# Side-chain changes in a nanobody designed against an S24/S26 peptidase domain

The target was a peptidase S24/S26A/S26B/S26C domain-containing protein from Pseudomonadota.

Target sequence: MELAKTVADMLTTPERPIDAAAIRFMTMQGDSMGPEIRPGDKIAVNLADCTPSPPGLFVLWDGLENIVCRLEFIHSDGKPIVNVSFANPAYSSRLVPLAECEITGRIVGRWVRTA

Starting nanobody, numbered sequentially along the chain: QVQLQESGGGLVQAGGSLRLSCAASGSTDGINFMGWYRQAPGKQRELLASITDDYSPYYADSVKDRFTISRDNAKNTVYLQINSLKPEDTAVYYCNSTEDDEYGSFRRYWGQGTQVTVSS

Predicted structure:
């Protein structure tokens, strides 16, 4: 909880408020977001923000595990569609109906060891 | 393994109140977050309120004046008092909890949901 309070304090704005009680942390697994997010990077997830507009980085539940991806909202005049993509070009993007996405939350921070 | 059981839903007239409860059972030692979501037909599930094991609450702006979350750690139970109910509050209300997993991520557990129906 103390780390979540620090993250919320650092990143919150009146326009995009962040509440510590809605923050969870995870360590990046695998290379799907390389080089943008690398294995071992710590990421903060805002569970209160599950809307892929504006586009950004999210954690998505795929039925087996939380996966890290980029989401972009597309086509809102009928059936809402989300583009699920990855920073690593070896991973294919796909279009998914919003109703079929279980979005865990928006990634609001990433920390890497540089030394 | 954690099981979550919601209760307290039902039919209520606009302006009324309900108190929802969610009891956690099973291997509850690792639970560090409990929260309430709701889902109306055709809409995405939304986080309404959450509370951590140190009793710090979060409220979505849409409900912060009308809803109160509380937690009894001895009973592994979270409560949501929902007041001044409106027809647009009609939804299935879900309890959720998280615990850290062995891979540096977290597991989420969901209850089966309890229906709240607000009549005009």
């Amino acid at each position: 909880m103390e780390l979540a309070k620090t993250v919320a304090d650092m990143l919150t704005t009146p326009e995009r408020p962040i509440d510590a009680a809605a923050i969870r942390f995870m360590t990046m697994q695998g290379d799907s977001m390389g080089p943008e997010i690398r294995p071992g990077d710590k990421i903060a997830v805002n569970l209160a923000d599950c809307t892929p507009s504006p586009p950004g980085l999210f954690v998505l539940w795929d039925g087996l595990e939380n996966i890290v991806c980029r989401l972009e909202f597309i086509h809102s005049d009928g059936k809402p569609i989300v583009n699920v993509s990855f920073a690593n070009p070896a991973y294919s993007s796909r279009l998914v109906p919003l109703a079929e996405c279980e979005i865990t939350g928006r990634i609001v921070g990433r920390w890497v060891r540089t030394a | 393994q954690v099981q979550l059981q919601e209760s307290g839903g039902g039919l209520v007239q606009a302006g009324g109140s309900l108190r929802l409860s969610c009891a956690a059972s099973g291997s509850t030692d690792g639970i560090n977050f409990m929260g309430w979501y709701r889902q109306a037909p055709g809409k995405q599930r939304e986080l309404l309120a959450s509370i951590t094991d140190d009793y710090s609450p979060y409220y979505a702006d849409s409900v912060k004046d009308r809803f109160t979350i509380s937690r009894d750690n001895a009973k592994n139970t979270v409560y949501l008092q929902i007041n001044s109910l409106k027809p647009e509050d009609t939804a299935v209300y879900y309890c959720n909890s998280t615990e850290d997993d062995e891979y540096g991520s977290f597991r989420r557990y969901w209850g089966q949901g309890t229906q709240v129906t607000v009549s005009s």

All structures and effects on binding described here were computed rather than measured.

## Trial 1: P57D and D100L

P57D and D100L, made in the starting nanobody, were predicted to be severely damaging. In CDR2, P57 had only grazed target D19 and A21, while D100 in CDR3 had formed a salt bridge with target R24. The variant could not be placed reliably on the target. Leucine cannot pair with arginine's charge, and a new aspartate might repel D19, so either change could have been responsible.

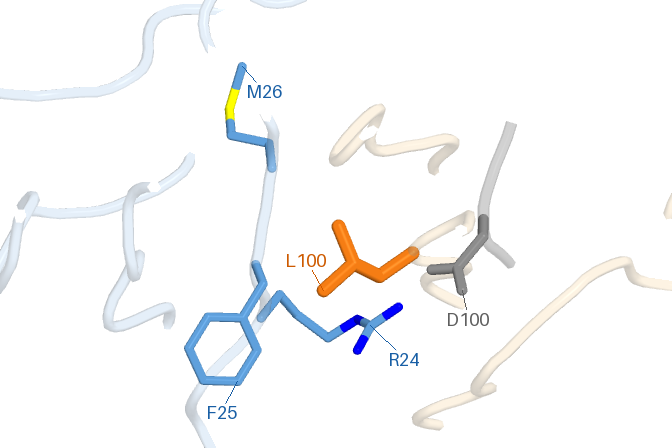
D100L beside target R24, F25 and M26, with the old side chain in gray, the new one in orange and target residues in blue. Only one of the repeated predictions is pictured each time, with dashes for its possible hydrogen bonds; the discussion ignores those that don't recur across predictions.

## Trial 2: T52Y and F106G

With T52Y and F106G, computed binding went down sharply, and no dependable binding mode emerged. T52 in CDR2 had rested against target M1 and A21. F106 in CDR3 had lain against target R24, F25 and T104, with its backbone hydrogen-bonded to N66. Glycine probably left that surface uncovered, while tyrosine may have been too bulky for the threonine's place.

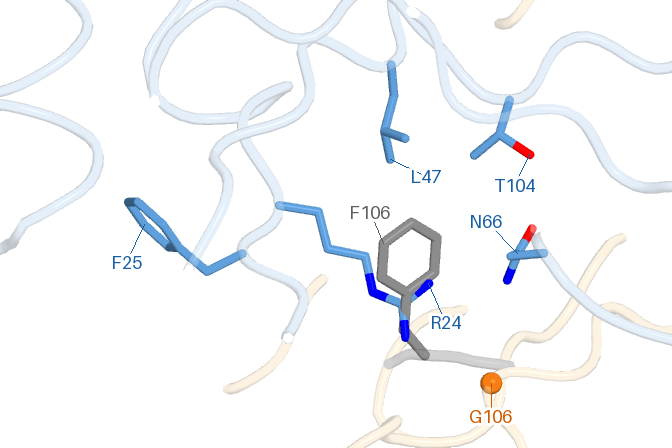
F106G with target R24, F25, L47, N66 and T104.

## Trial 3: G104Q and S105W

The CDR3 pair G104Q and S105W was predicted to impair binding greatly. G104 had made a backbone-to-backbone hydrogen bond with T27 in a target strand, and S105 had sat against neighboring M26. The variant's position was uncertain. Such a close backbone approach may leave little room for larger side chains.

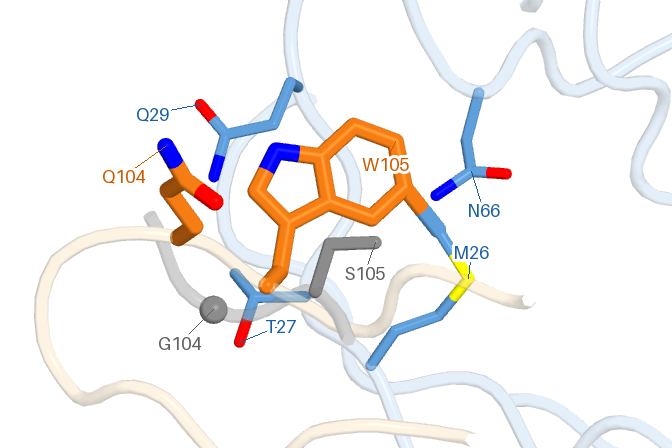
G104Q and S105W near target M26, T27, Q29 and N66.

## Trial 4: Y58L and G104L

A variant carrying Y58L and G104L was predicted to bind far more weakly and had no well-defined orientation. Y58 in CDR2 had covered target D19, A48 and the helical residues A21 and A22. Leucine offers less flat surface to such a patch, and at position 104 it may have disturbed the backbone pairing with target T27.

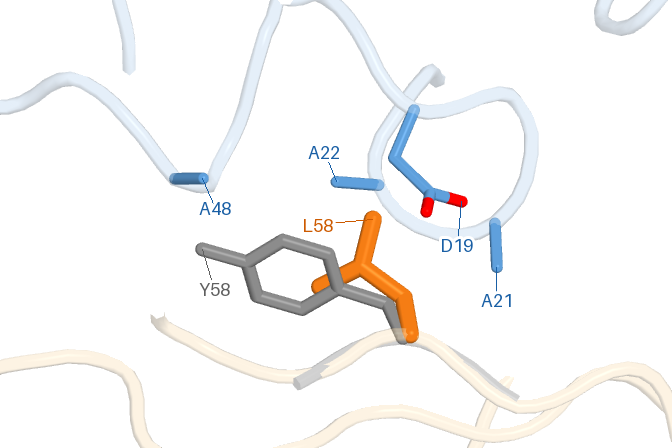
Y58L with target D19, A21, A22 and A48.

## Trial 5: D100E and S105I

Together, D100E and S105I were predicted to diminish binding severely, leaving the complex unresolved. Glutamate kept the charge that had paired D100 with target R24, although its extra length could have altered the geometry. Alternatively, branched isoleucine may have crowded target M26 where serine had fitted.

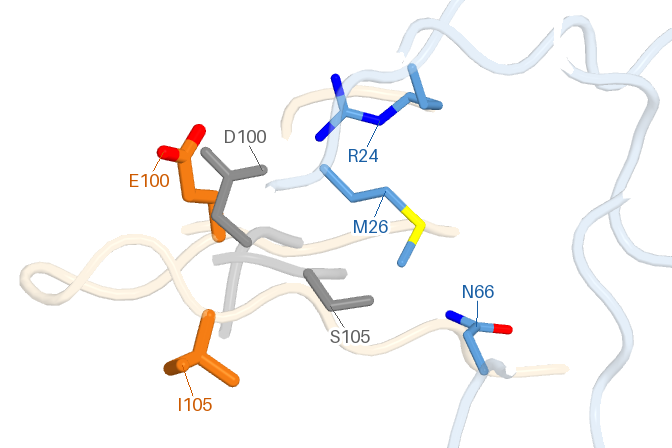
D100E and S105I near target R24, M26 and N66.

## Trial 6: S50D and S105N

Computed binding fell steeply with S50D and S105N, and no trustworthy arrangement was found. S50 in CDR2 had hydrogen-bonded to the backbone of target A21, a role that a charged aspartate might fill poorly. Asparagine again added bulk where S105 had met target M26. The starting design was still the baseline.

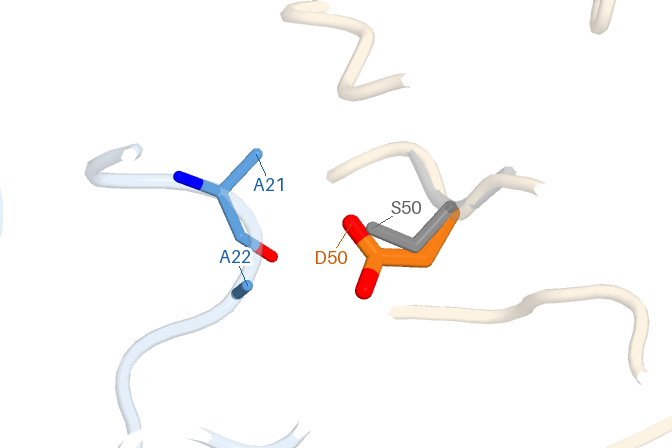
S50D beside target A21 and A22.

## Trial 7: Y103N and R108Q

Y103N and R108Q, both in CDR3, were predicted to improve binding, and both were carried forward in a new baseline. The backbone hydrogen bond from position 103 moved from target Q29 to T27, and Q108 only brushed target T104, against which R108 had rested. Elsewhere in the loop, T98 settled against target R24, the G104 backbone bonded to target K42, and S105 bonded to the target T27 backbone.

In exchange, nanobody N32 lost its hydrogen bond to target R24, D100 lost its salt bridge to the same arginine, and F33 left target L47. The smaller residues may have let CDR3 lie more favorably along the target strand, although neither was tested alone.

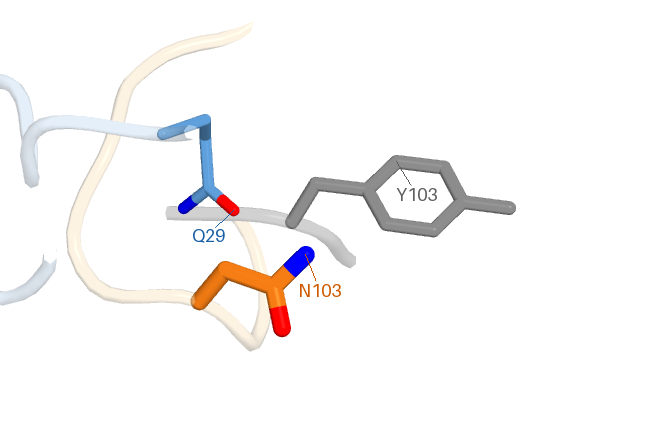
Y103N beside target Q29.

## Trial 8: N32T and Y58F

Adding N32T and Y58F to the new baseline was predicted to be highly damaging, with no credible placement on the target. N32 in CDR1 had been in only marginal contact with target M1, whereas Y58 had lain over target D19, A21 and A48. Phenylalanine lacks only tyrosine's hydroxyl, so that group may have mattered, but the contacts did not show why and N32T could also have contributed.

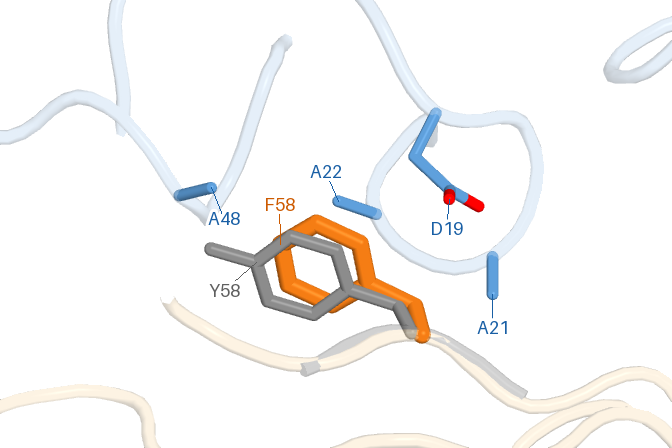
Y58F with target D19, A21, A22 and A48.

## Trial 9: N103D and G104Q

N103D with G104Q was predicted to bind much more weakly, and the model settled on no clear complex. The backbones of both original residues had bonded to target T27, and that of G104 also to K42. Glycine can adopt conformations that are difficult for other residues, which may explain why every variant replacing G104 fared badly. The effect of the added charge at 103 could not be separated out.

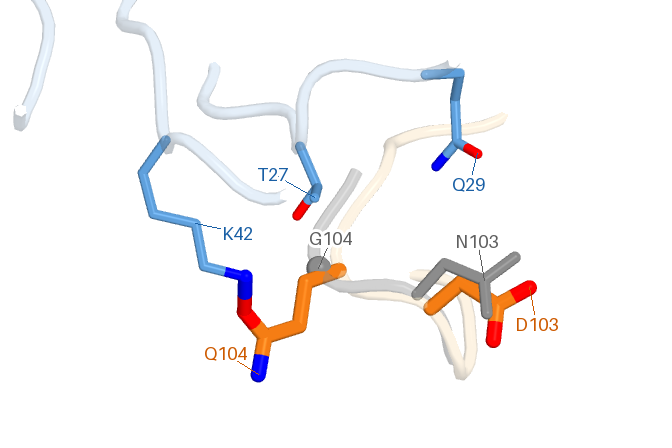
N103D and G104Q near target T27, Q29 and K42.

## Trial 10: D54Y and F106Y

D54Y and F106Y were predicted to diminish binding, though less drastically. In CDR2, D54's salt bridge with target K5 gave way to a tyrosine contact with target E2. Y106 stayed against target R24 and M26 but lost phenylalanine's contact with T104.

Nanobody N103 and G104 also lost their backbone bonds to target T27, and T98 no longer rested against R24. New contacts from nanobody N32, F33 and Y55 to target R24, L47 and A4, respectively, apparently did not compensate. The added hydroxyl may have displaced CDR3, or the lost charge pair may have been costly.

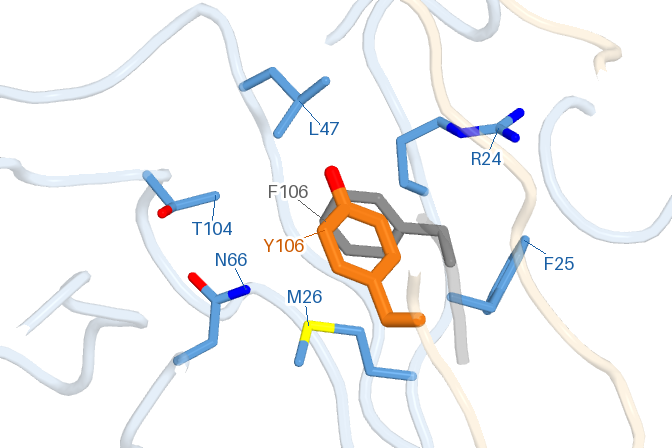
F106Y with target R24, F25, M26, L47, N66 and T104.

## Trial 11: S50G and Y58I

For the CDR2 changes S50G and Y58I, computed binding dropped markedly, and the nanobody adopted a different orientation. G50 made no consistent target contact where serine had bonded to the backbone of target A21. I58 met target W111 instead of D19, A21 and A48. Removing both the hydroxyl and the ring probably loosened the hold on the original patch.

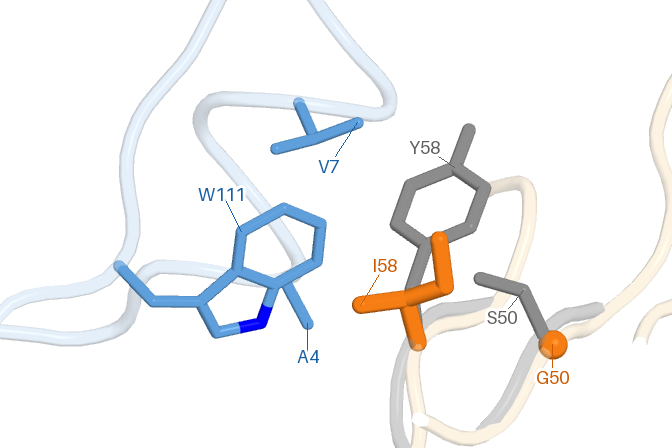
S50G and Y58I with target A4, V7 and W111.

## Trial 12: S105N and Q108R

S105N combined with the reversion Q108R was predicted to impair binding heavily, and the variant's placement was unreliable. S105 had touched target M26 and bonded to the T27 backbone, while Q108 had only skimmed target T104. Because the starting design had formed a defined complex with R108, the larger residue at 105 seemed the likelier cause.

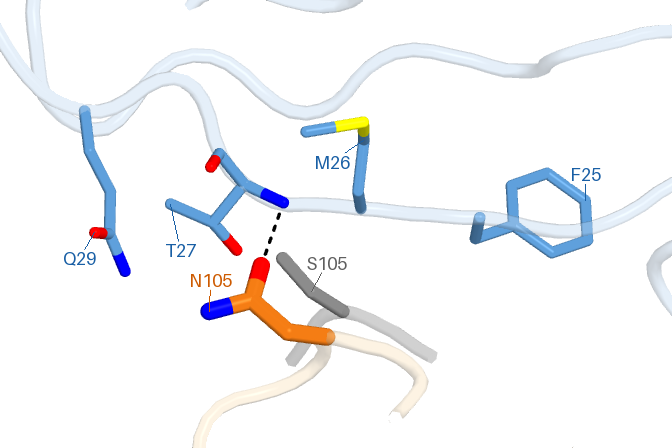
S105N near target F25, M26, T27 and Q29.

## Trial 13: T98E and F106D

The CDR3 changes T98E and F106D were predicted to be very damaging, yielding no convincing complex. T98 had both hydrogen-bonded to and leaned against target R24, and F106 had covered target R24, M26 and T104. Acidic residues might seem natural partners for arginine, but any attraction was probably outweighed by losing the ring or by burying charge near nonpolar groups.

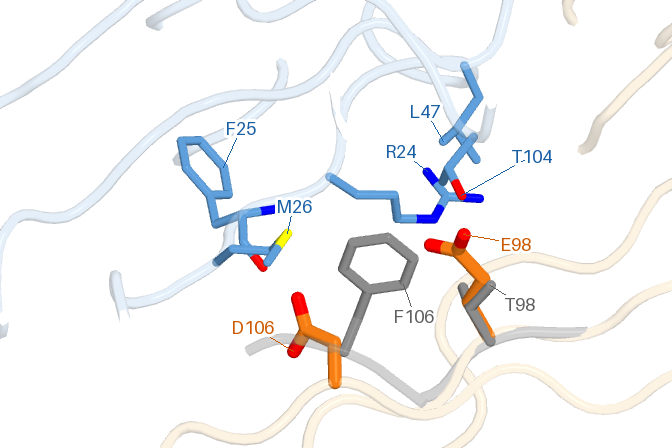
T98E and F106D with target R24, F25, M26, L47 and T104.

## Trial 14: Y58L and N103Y

Computed binding went down substantially with Y58L and the reversion N103Y, and the orientation became indeterminate. N103 had bonded through its backbone to target T27, but tyrosine there had been compatible with a defined complex at the start. Suspicion therefore fell mainly on the loss of the Y58 ring from target D19, A21 and A48.

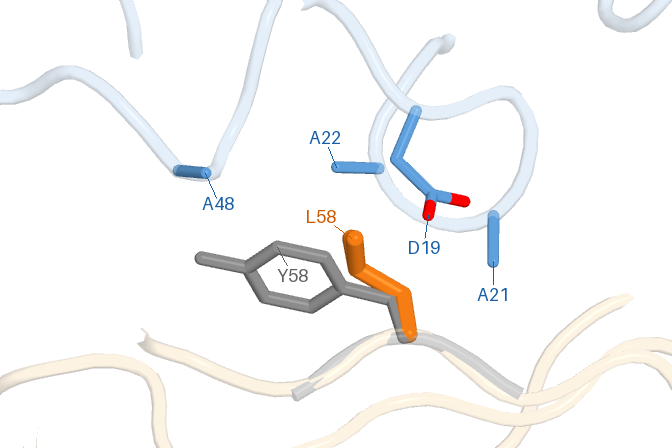
Y58L beside target D19, A21, A22 and A48.

## Trial 15: N32T and S56R

The variant with N32T and S56R was predicted to bind more weakly. T32 lacked even the slight contact that N32 had made with target M1. In CDR2, S56 had grazed target K5 and A21, and R56 similarly grazed M1 and A21. Farther away, nanobody G104 lost its bond to target K42, and S105 its bond to the T27 backbone. The weak local contacts did not explain these losses.

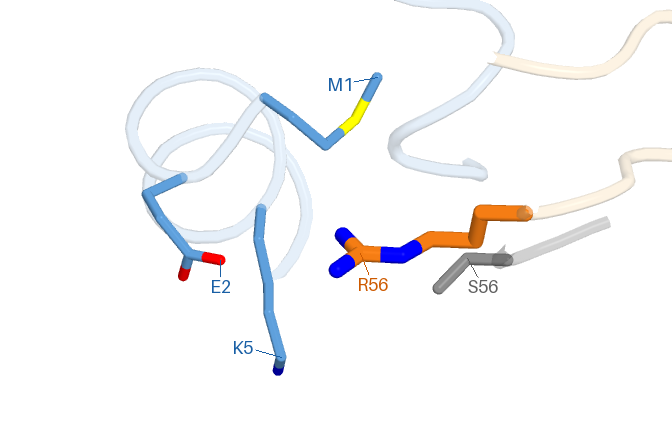
S56R near target M1, E2 and K5.

## Trial 16: T98K and S105G

T98K and S105G were predicted to boost binding, and both were retained. The nanobody shifted on the target. K98 gave up threonine's hydrogen bond to target R24 but lay against both R24 and L47, while G105 kept only a faint contact with target M26. Nanobody N32 regained its hydrogen bond to R24, D100 its salt bridge, and F33 its contact with target L47.

The shift separated nanobody F33 from target R24, nanobody L47 from target A48, and nanobody S50 from the target A21 backbone. Lysine's long hydrocarbon stem may have supplied useful nonpolar contact despite the nearby positive charge, and glycine may have eased the loop's fit. Their contributions were not isolated.

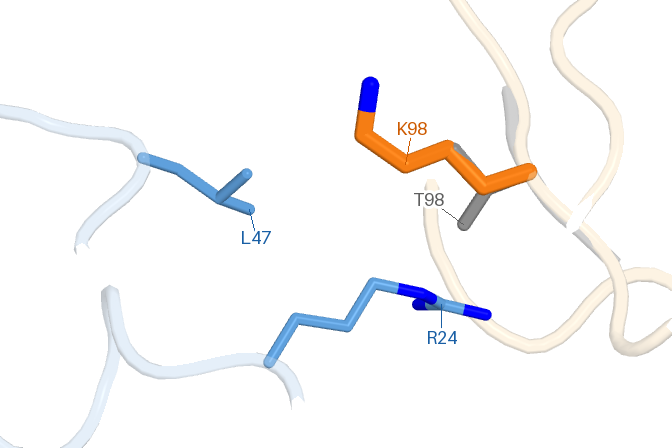
T98K beside target R24 and L47.

## The resulting design and the target's preferences

The best design overall came from trial 16 and carried T98K, Y103N, S105G and R108Q. It was predicted to bind far more tightly than the starting nanobody, although confidence in its interface was only moderate.

Final sequence: QVQLQESGGGLVQAGGSLRLSCAASGSTDGINFMGWYRQAPGKQRELLASITDDYSPYYADSVKDRFTISRDNAKNTVYLQINSLKPEDTAVYYCNSKEDDENGGFRQYWGQGTQVTVSS

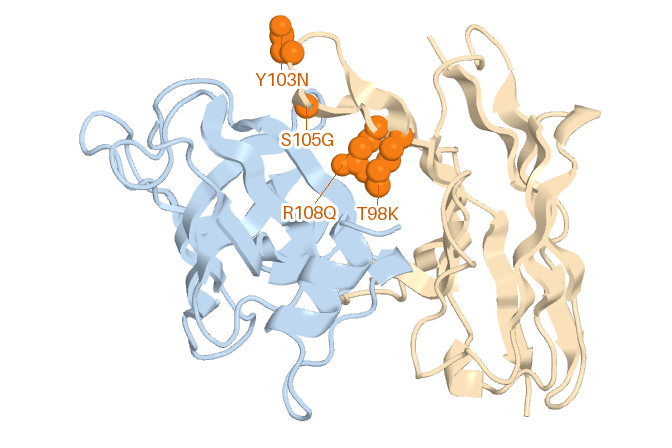
The whole final complex, with the target in pale blue, the nanobody in pale orange and the side chains that differ from the start as orange spheres.

Because changes were always paired, preferences at single positions remained inferences. The predictions favored surrounding target R24 with a polar partner at nanobody N32, an acid at D100, a long side chain at K98 and an aromatic ring at F106, which also reached target M26, N66 and T104. They favored a compact CDR3 along the target strand, with G104 pairing with the T27 backbone, glycine or serine at 105, and asparagine at 103. Neutral, polar Q108 ended up against target W61 and hydrogen-bonded to N66 and T104.

Outside CDR3, the predictions favored tyrosine at 58 over target D19, A21, A22 and A48. Supporting contacts, whose residues were never varied, came from Y55 against target M1 and A4, nanobody F33 and L47 against target L47, Q44 against target L98, and a salt bridge from R45 to target E102.

The predictions disfavored every variant that replaced Y58, G104 or F106, or that enlarged the side chain at 105. Variants with a new acid at 50, 57, 98 or 103 also fared poorly. Overall, they favored keeping the aromatic anchors and leaving CDR3 room to bring its backbone close to the target.